A binder to this site has to cover exposed hydrophobic side chains on helices and loops while accommodating the charged and polar groups between them, which are costly to strip of water. The target was an ABM domain-containing protein from a Desulfobacteraceae bacterium, possibly just one domain of it, and the binder was a nanobody.

Target sequence: MTVKILIKRQFKDGALKDAHEMLTQARINAMGFKGYISSETLSGCDNPNKVNVLSLWQNKEAWDLYAKSDVRKENENKYANVLENPTEYETFILGMQM

Starting nanobody: QVQLVESGGGLVQAGGSLRLSCTASGYTFDIPLMAWYRQAPGKERELVAAINVYGNTIYADSVKGRFTISRDNTKNTVSLQMDSLKPEDTAVYYCNAKRAPSGSYRVENFWGQGTQVTVSS

Co-folded model of the target and the binder:
Amino acid sequence: MTVKILIKRQFKDGALKDAHEMLTQARINAMGFKGYISSETLSGCDNPNKVNVLSLWQNKEAWDLYAKSDVRKENENKYANVLENPTEYETFILGMQM
Amino acid sequence: QVQLVESGGGLVQAGGSLRLSCTASGYTFDIPLMAWYRQAPGKERELVAAINVYGNTIYADSVKGRFTISRDNTKNTVSLQMDSLKPEDTAVYYCNAKRAPSGSYRVENFWGQGTQVTVSS
Repeated sequence: MTVKILIKRQFKDGALKDAHEMLTQARINAMGFKGYISSETLSGCDNPNKVNVLSLWQNKEAWDLYAKSDVRKENENKYANVLENPTEYETFILGMQM
Repeated sequence: QVQLVESGGGLVQAGGSLRLSCTASGYTFDIPLMAWYRQAPGKERELVAAINVYGNTIYADSVKGRFTISRDNTKNTVSLQMDSLKPEDTAVYYCNAKRAPSGSYRVENFWGQGTQVTVSS
């Protein structure tokens, strides 16, 4: 079942260049995994340091494999110092479960 | 176990065009991502463009609108059309392929030997 992952990040002031690098590398890494479909990057209208990514995957297992991967963890660790808090995640299915 | 061979590099005047090509051979089953990187003298290797099997693309900001990556999944060939070339595009261009083997959390990286692109003023 197709899933969307809301990846939530709050960057420190002055870190948006590093944020761009982090998100670019994250998307490159994800594109190398089976089941990756697409991503959308969203900036807060009144808070440009609030940057969310909606990532679309063919199923939960495909996302879980990537999320646990060394390349995902390494990228998060490399940029940990430019985040106010650790990256947060919310997982959604498409549509409503009735 | 994957070999990547680049071609199409050379010398061109500013404003000109080149088309790079890279063909994967060997054990080429299931290569989700192919990319072009470049490295200028004294600089770190940087991403230029990447494309996956579904046609999703990423471009470095410095090349958006000038370069176009494309891929032929049946031939495992990736190409980079480079238009409106600038002296700043002078670098060795490397083909790259990435895959995560089934059930693995580690990504395999394969690199070509590189092809020189020189853009003169």

All structures and outcomes here were computed, and none was measured in an experiment. Numbering runs sequentially along each chain, without an antibody scheme. Swapped positions are always the binder's, and the residues they touch are the target's. Each mutant was built from and compared with the reference, the best design up to that point.

The first mutant changed N to D at position 56 in CDR2 and Y to E at position 105 in CDR3. N56 had hydrogen-bonded to the backbone of target I37, while Y105 had rested against L65, K68 and S69 and made a backbone hydrogen bond with D70. Predicted binding was essentially unchanged. D56 gained a salt bridge to R27 and a hydrogen bond to Y36, but E105 brought its negative charge near D70, so the effects may have cancelled.

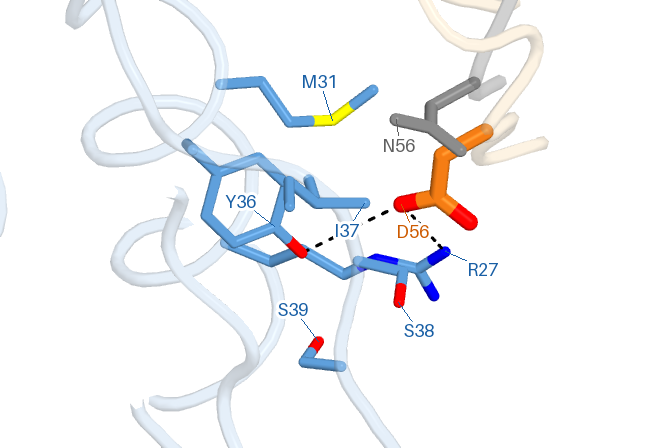
N to D at position 56 near target R27, Y36 and I37, with the old side chain gray, the new one orange and target residues blue. Throughout, dashed lines are the polar contacts of just the one model drawn; the text goes by what most predictions agree on, which may be fewer bonds.

Next came D to L at position 30 in CDR1, where the aspartate had grazed K34, and Y to T at position 105. The mutant scored about level with the reference. L30 found no lasting partner, while T105 still met L65, K68 and S69, suggesting that this patch did not require a ring.

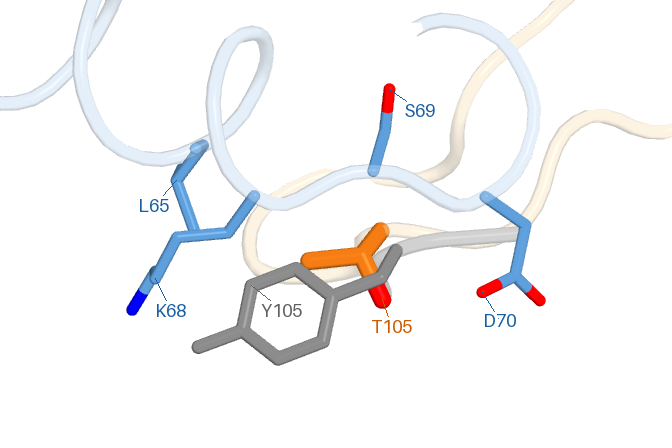
Y to T at position 105, with target L65, K68, S69 and D70.

N to D at position 56, beside I37, was then paired with Y to W at position 105, on the L65 patch. This came out behind in the prediction. The nanobody could not be placed reliably, so contacts offered no explanation.

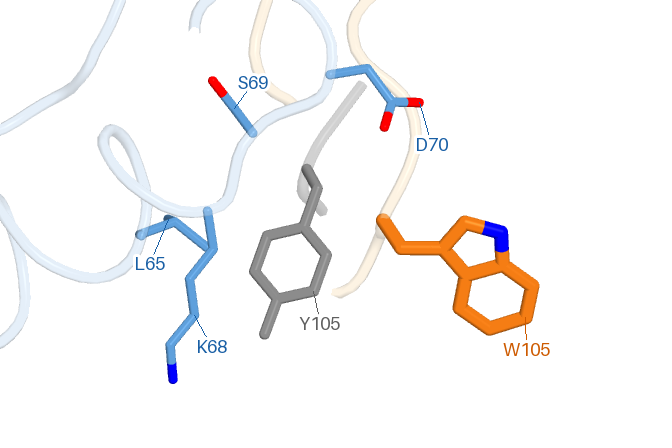
Y to W at position 105, overlaid on the reference pose near target L65, K68 and S69.

Another mutant carried P to F at position 32 and Y to R at position 54. The proline had lain against target G32, and the tyrosine had hydrogen-bonded to Q58. Predicted binding was sharply reduced. No dependable arrangement emerged, and either swap could have been responsible.

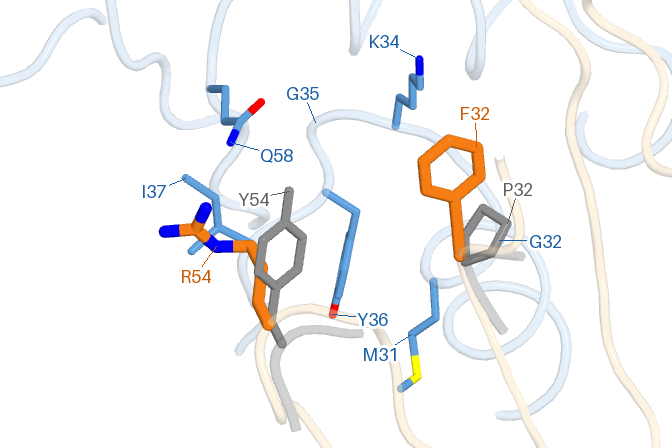
P to F at position 32 and Y to R at position 54, with target G32, K34 and Q58.

A to G at position 50 came with K to R at position 98. A50 had only brushed M31, and K98 had lacked a steady partner. The modelled interface improved greatly, and both swaps entered the reference. R98 hydrogen-bonded to N29, while G50 lightly touched I28 and M31. Arginine's reach or the room left by glycine could have helped, but the two were not separated.

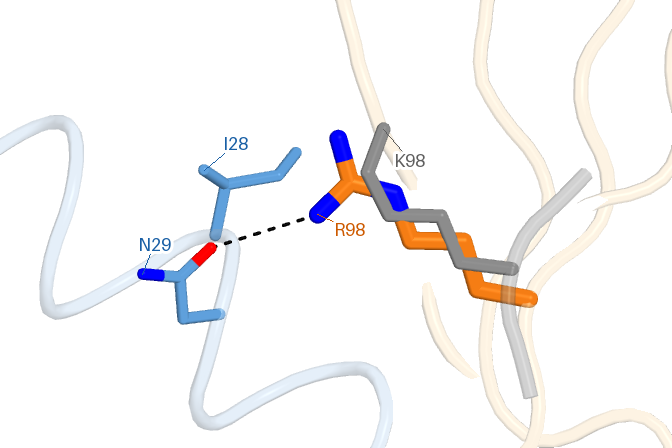
K to R at position 98, beside target I28 and N29.

On this background, N to Q at position 52 was joined by S to V at position 104. N52 had leaned on M31, and S104 had skimmed F33 and L65. The mutant scored far below the reference. Its placement was too uncertain to reveal why.

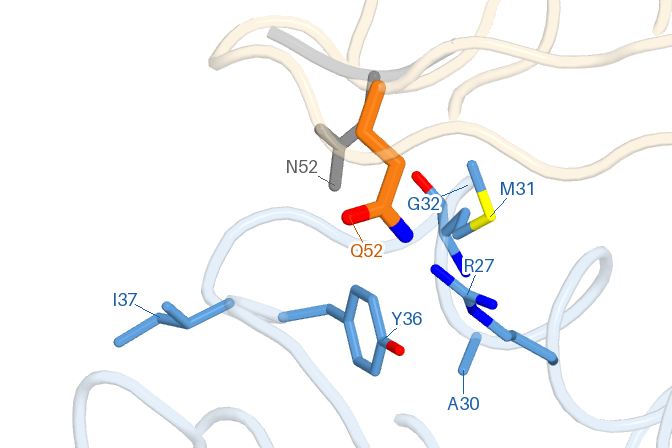
N to Q at position 52, overlaid on the reference pose near target M31, Y36 and I37.

Two aromatic swaps followed, N to F at position 56 and I to W at position 58. N56 had bonded to the I37 backbone, and I58 had nestled among T24, R27, I28 and M31. The pair was predicted to impair binding. F56 covered R27, M31, Y36 and S38, but W58 kept only T24 and I28, and binder L33 lost I28 and G32. The bulk may have shifted the nanobody at a cost that new hydrogen bonds elsewhere did not repay.

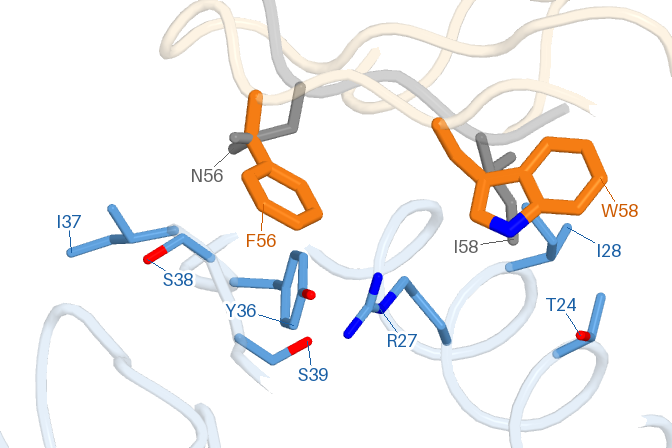
N to F at position 56 and I to W at position 58, with target T24, R27, I28 and Y36.

The next mutant combined N to T at position 52, against M31, with Y to W at position 105, against L65 and K68. The prediction hardly moved. T52 preserved the M31 contact, and W105 settled on S69 and D70. Tryptophan was thus tolerated here, although it had appeared in an earlier losing pair.

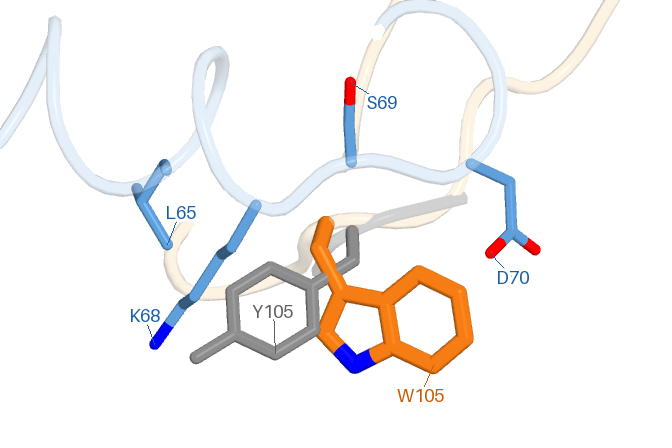
Y to W at position 105, with target L65, K68, S69 and D70.

I to Y at position 58 and Y to R at position 105 altered the contacts around target I28 and L65, respectively. The modelled interface deteriorated. Like tryptophan, Y58 lost R27 and M31. R105 formed a salt bridge with D70 but also approached the positive K73, which may have offset the attraction.

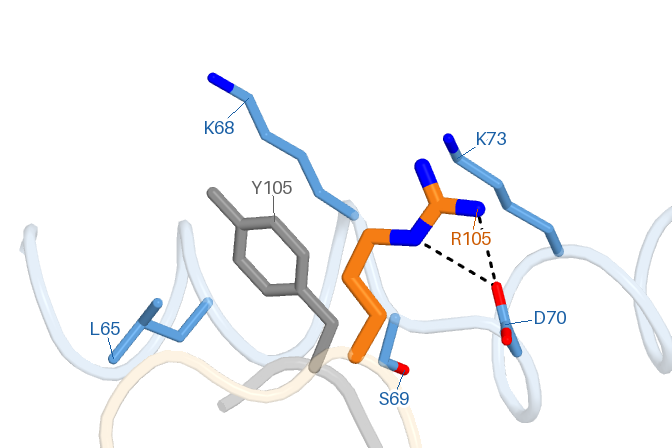
Y to R at position 105, near target K68, D70 and K73.

D to N at position 30 and R to L at position 98 replaced residues that had made a salt bridge to K34 and a hydrogen bond to N29. Predicted binding stayed about the same. Both links vanished, but L98 met G32, and binder N52 and V107 gained hydrogen bonds while Y54 and T57 lost theirs. Neither original link seemed indispensable.

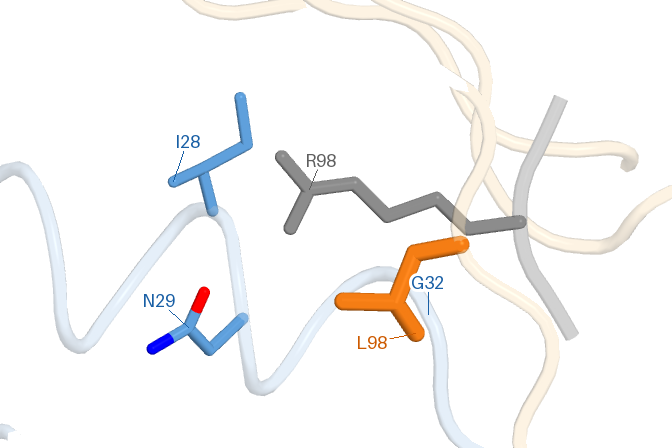
R to L at position 98, with target I28, N29 and G32.

Then came N to L at position 56 and R to K at position 106. N56 had still held the I37 backbone, whereas R106 had made no consistent contact. This mutant came out far ahead in the prediction and became the reference. L56 lay against M31 and Y36, and K106 against D70, with the same exchange of hydrogen bonds elsewhere as in the preceding mutant. Leucine plausibly suited the nonpolar methionine and tyrosine ring, though its contribution was not isolated.

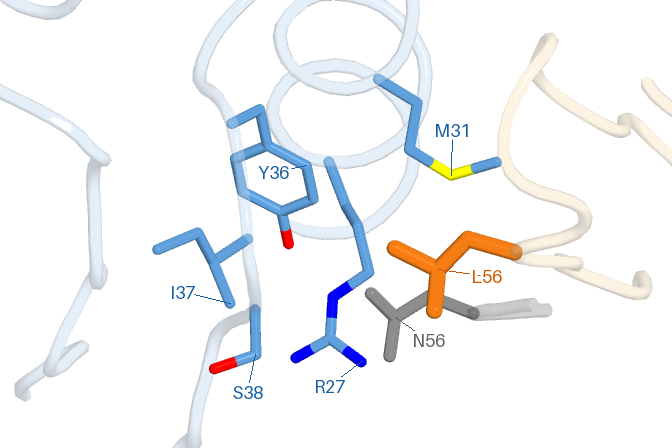
N to L at position 56, among target M31, Y36 and I37.

R to K at position 98 and K to Y at position 106 changed the partners of N29 and D70. Together they were predicted to impair binding severely. Y106 still touched D70, but K98 scarcely reached N29. Since leucine had been tolerated without that hydrogen bond, a poorly paired lysine charge or the tyrosine's bulk seemed likelier causes than the lost bond alone.

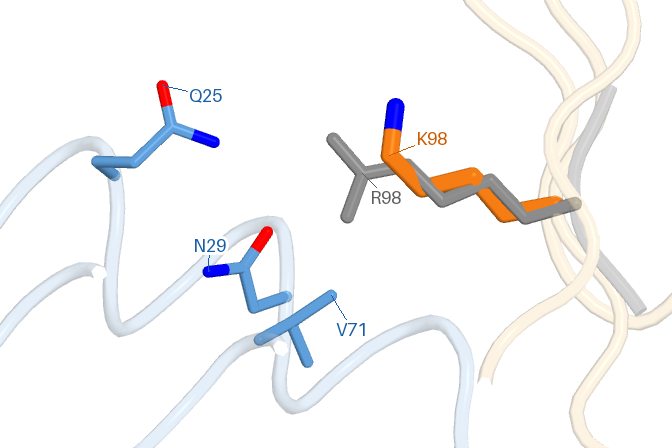
R to K at position 98, with target Q25, N29 and V71.

P to N at position 32 was combined with I to D at position 58. The proline had contacted target G32, and the isoleucine R27, I28 and M31. Predicted binding improved, and both swaps were carried forward. N32 hydrogen-bonded to the G32 backbone, while D58 formed a salt bridge with R27 and still touched I28. In the binder's framework, Y37 gained a hydrogen bond to Q25, and L47 reached T24 and Q25. Matching the polar groups may have seated the nanobody more closely.

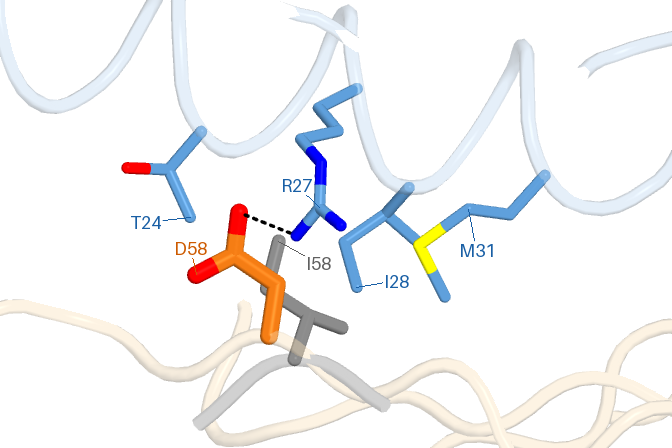
I to D at position 58, with target T24, R27, I28 and M31.

The following mutant changed D to L at position 58, the partner of R27, and P to V at position 101, which had rested on F33. It scored below the reference. L58 touched R27, I28 and M31, but the salt bridge and the new framework contacts disappeared, and V101 let go of F33. Any of these losses could have mattered.

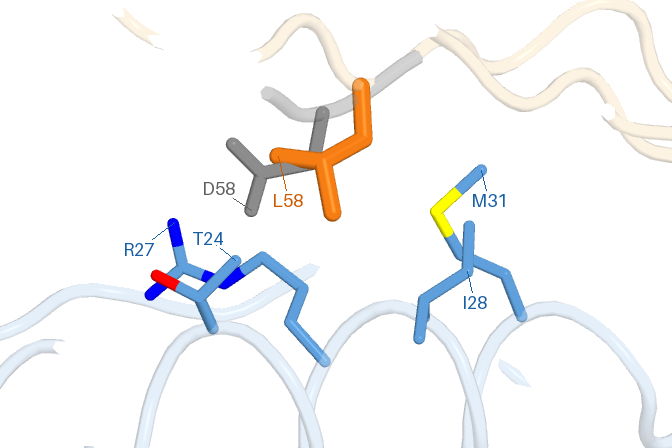
D to L at position 58, facing target R27, I28 and M31.

D to F at position 58 and K to R at position 106 replaced the residues facing R27 and D70. Predicted binding was reduced. R106 stayed on D70, while F58 met T24, I28 and M31. The salt bridge and the same framework contacts were again missing, which suggested that hydrophobic contact was a poor substitute.

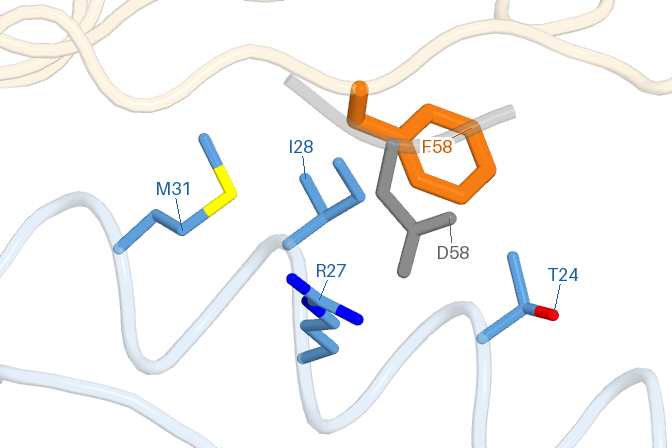
D to F at position 58, beside target T24, R27, I28 and M31.

Next were D to E at position 30 and T to V at position 57. D30 had paired with K34, and the T57 backbone was once more hydrogen-bonded to R27 in the reference. The mutant came out behind in the prediction. E30 kept the salt bridge, but V57 only grazed R27 and M31, and binder L47 lost T24 and Q25. Replacing a hydroxyl with a methyl may have disturbed how CDR2 sat.

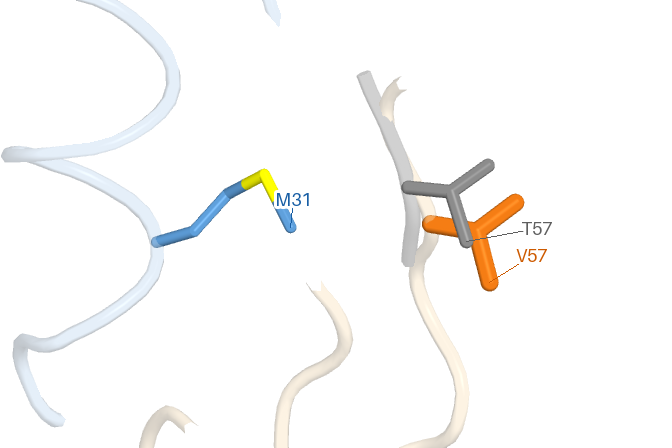
T to V at position 57, near target M31.

N to Y at position 32 and D to G at position 58 exchanged the side chains bonded to target G32 and R27. The modelled interface deteriorated markedly. Y32 had no stable contact, G58 made only faint ones, and links to F33 and K34 were lost. Binder E46 also neared the like-charged target E21, so the disturbance appeared to spread well beyond the swaps.

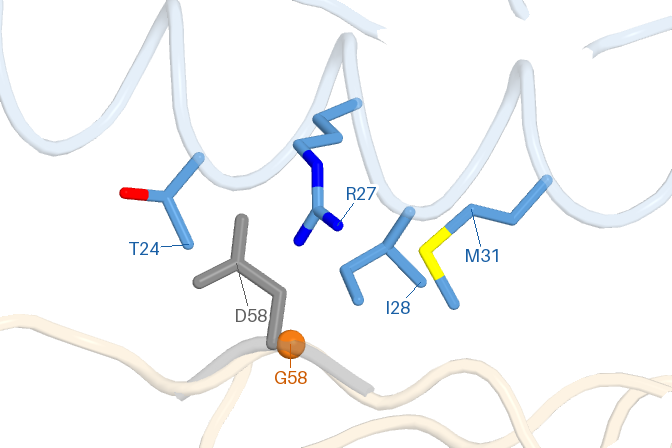
D to G at position 58, with target R27, I28 and M31.

N to R at position 32, bonded to target G32, was paired with K to R at position 106, beside D70. Predicted binding was about unchanged, and the reference stood. R32 lay against G32 and K34 without the hydrogen bond, and R106 kept D70. This tolerance hinted that L56 and D58 had mattered more than their companion swaps.

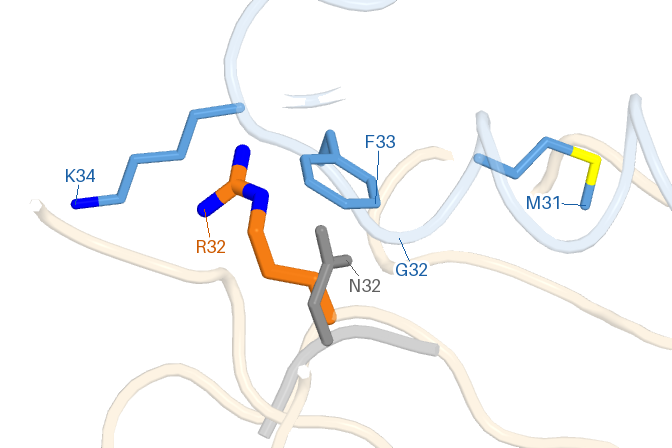
N to R at position 32, with target M31, G32, F33 and K34.

The best design overall carried N32, G50, L56, D58, R98 and K106 as its changes. It scored far above the start, with a confidently predicted interface.

Final nanobody: QVQLVESGGGLVQAGGSLRLSCTASGYTFDINLMAWYRQAPGKERELVAGINVYGLTDYADSVKGRFTISRDNTKNTVSLQMDSLKPEDTAVYYCNARRAPSGSYKVENFWGQGTQVTVSS

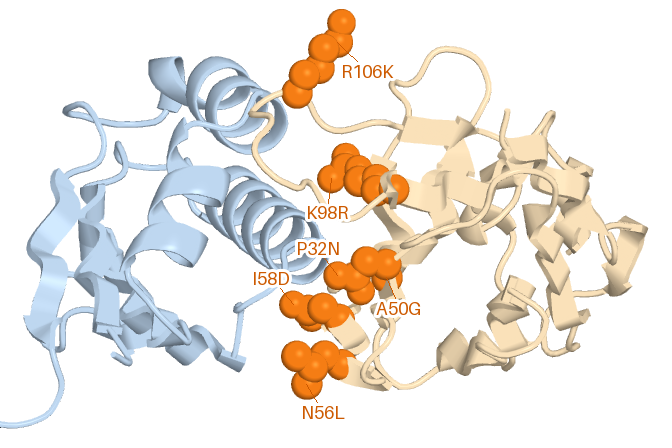
The final complex, with the target pale blue, the binder pale orange and side chains that differ from the start as orange spheres.

The predictions favored a binder that covered target I28, M31 and Y36 with moderately sized aliphatic side chains, here L33, L47 and L56, and met F33 and V71 with the CDR3 pair P101 and V107. Around these they favored matched polar partners, most clearly an aspartate at position 58 for target R27, accompanied by hydrogen bonds from binder Y37, N52 and the T57 backbone. Position 98 accepted arginine or leucine, while positions 30 and 105 tolerated several chemistries.

Because swaps came in pairs, the warnings are tentative. The predictions went against mutants with aromatics at positions 32, 58 or 106, leucine or glycine in place of D58, glutamine at 52, valine at 57, or a return to lysine at 98. They also showed no net gain when a new salt bridge came with a like charge near target D70 or K73.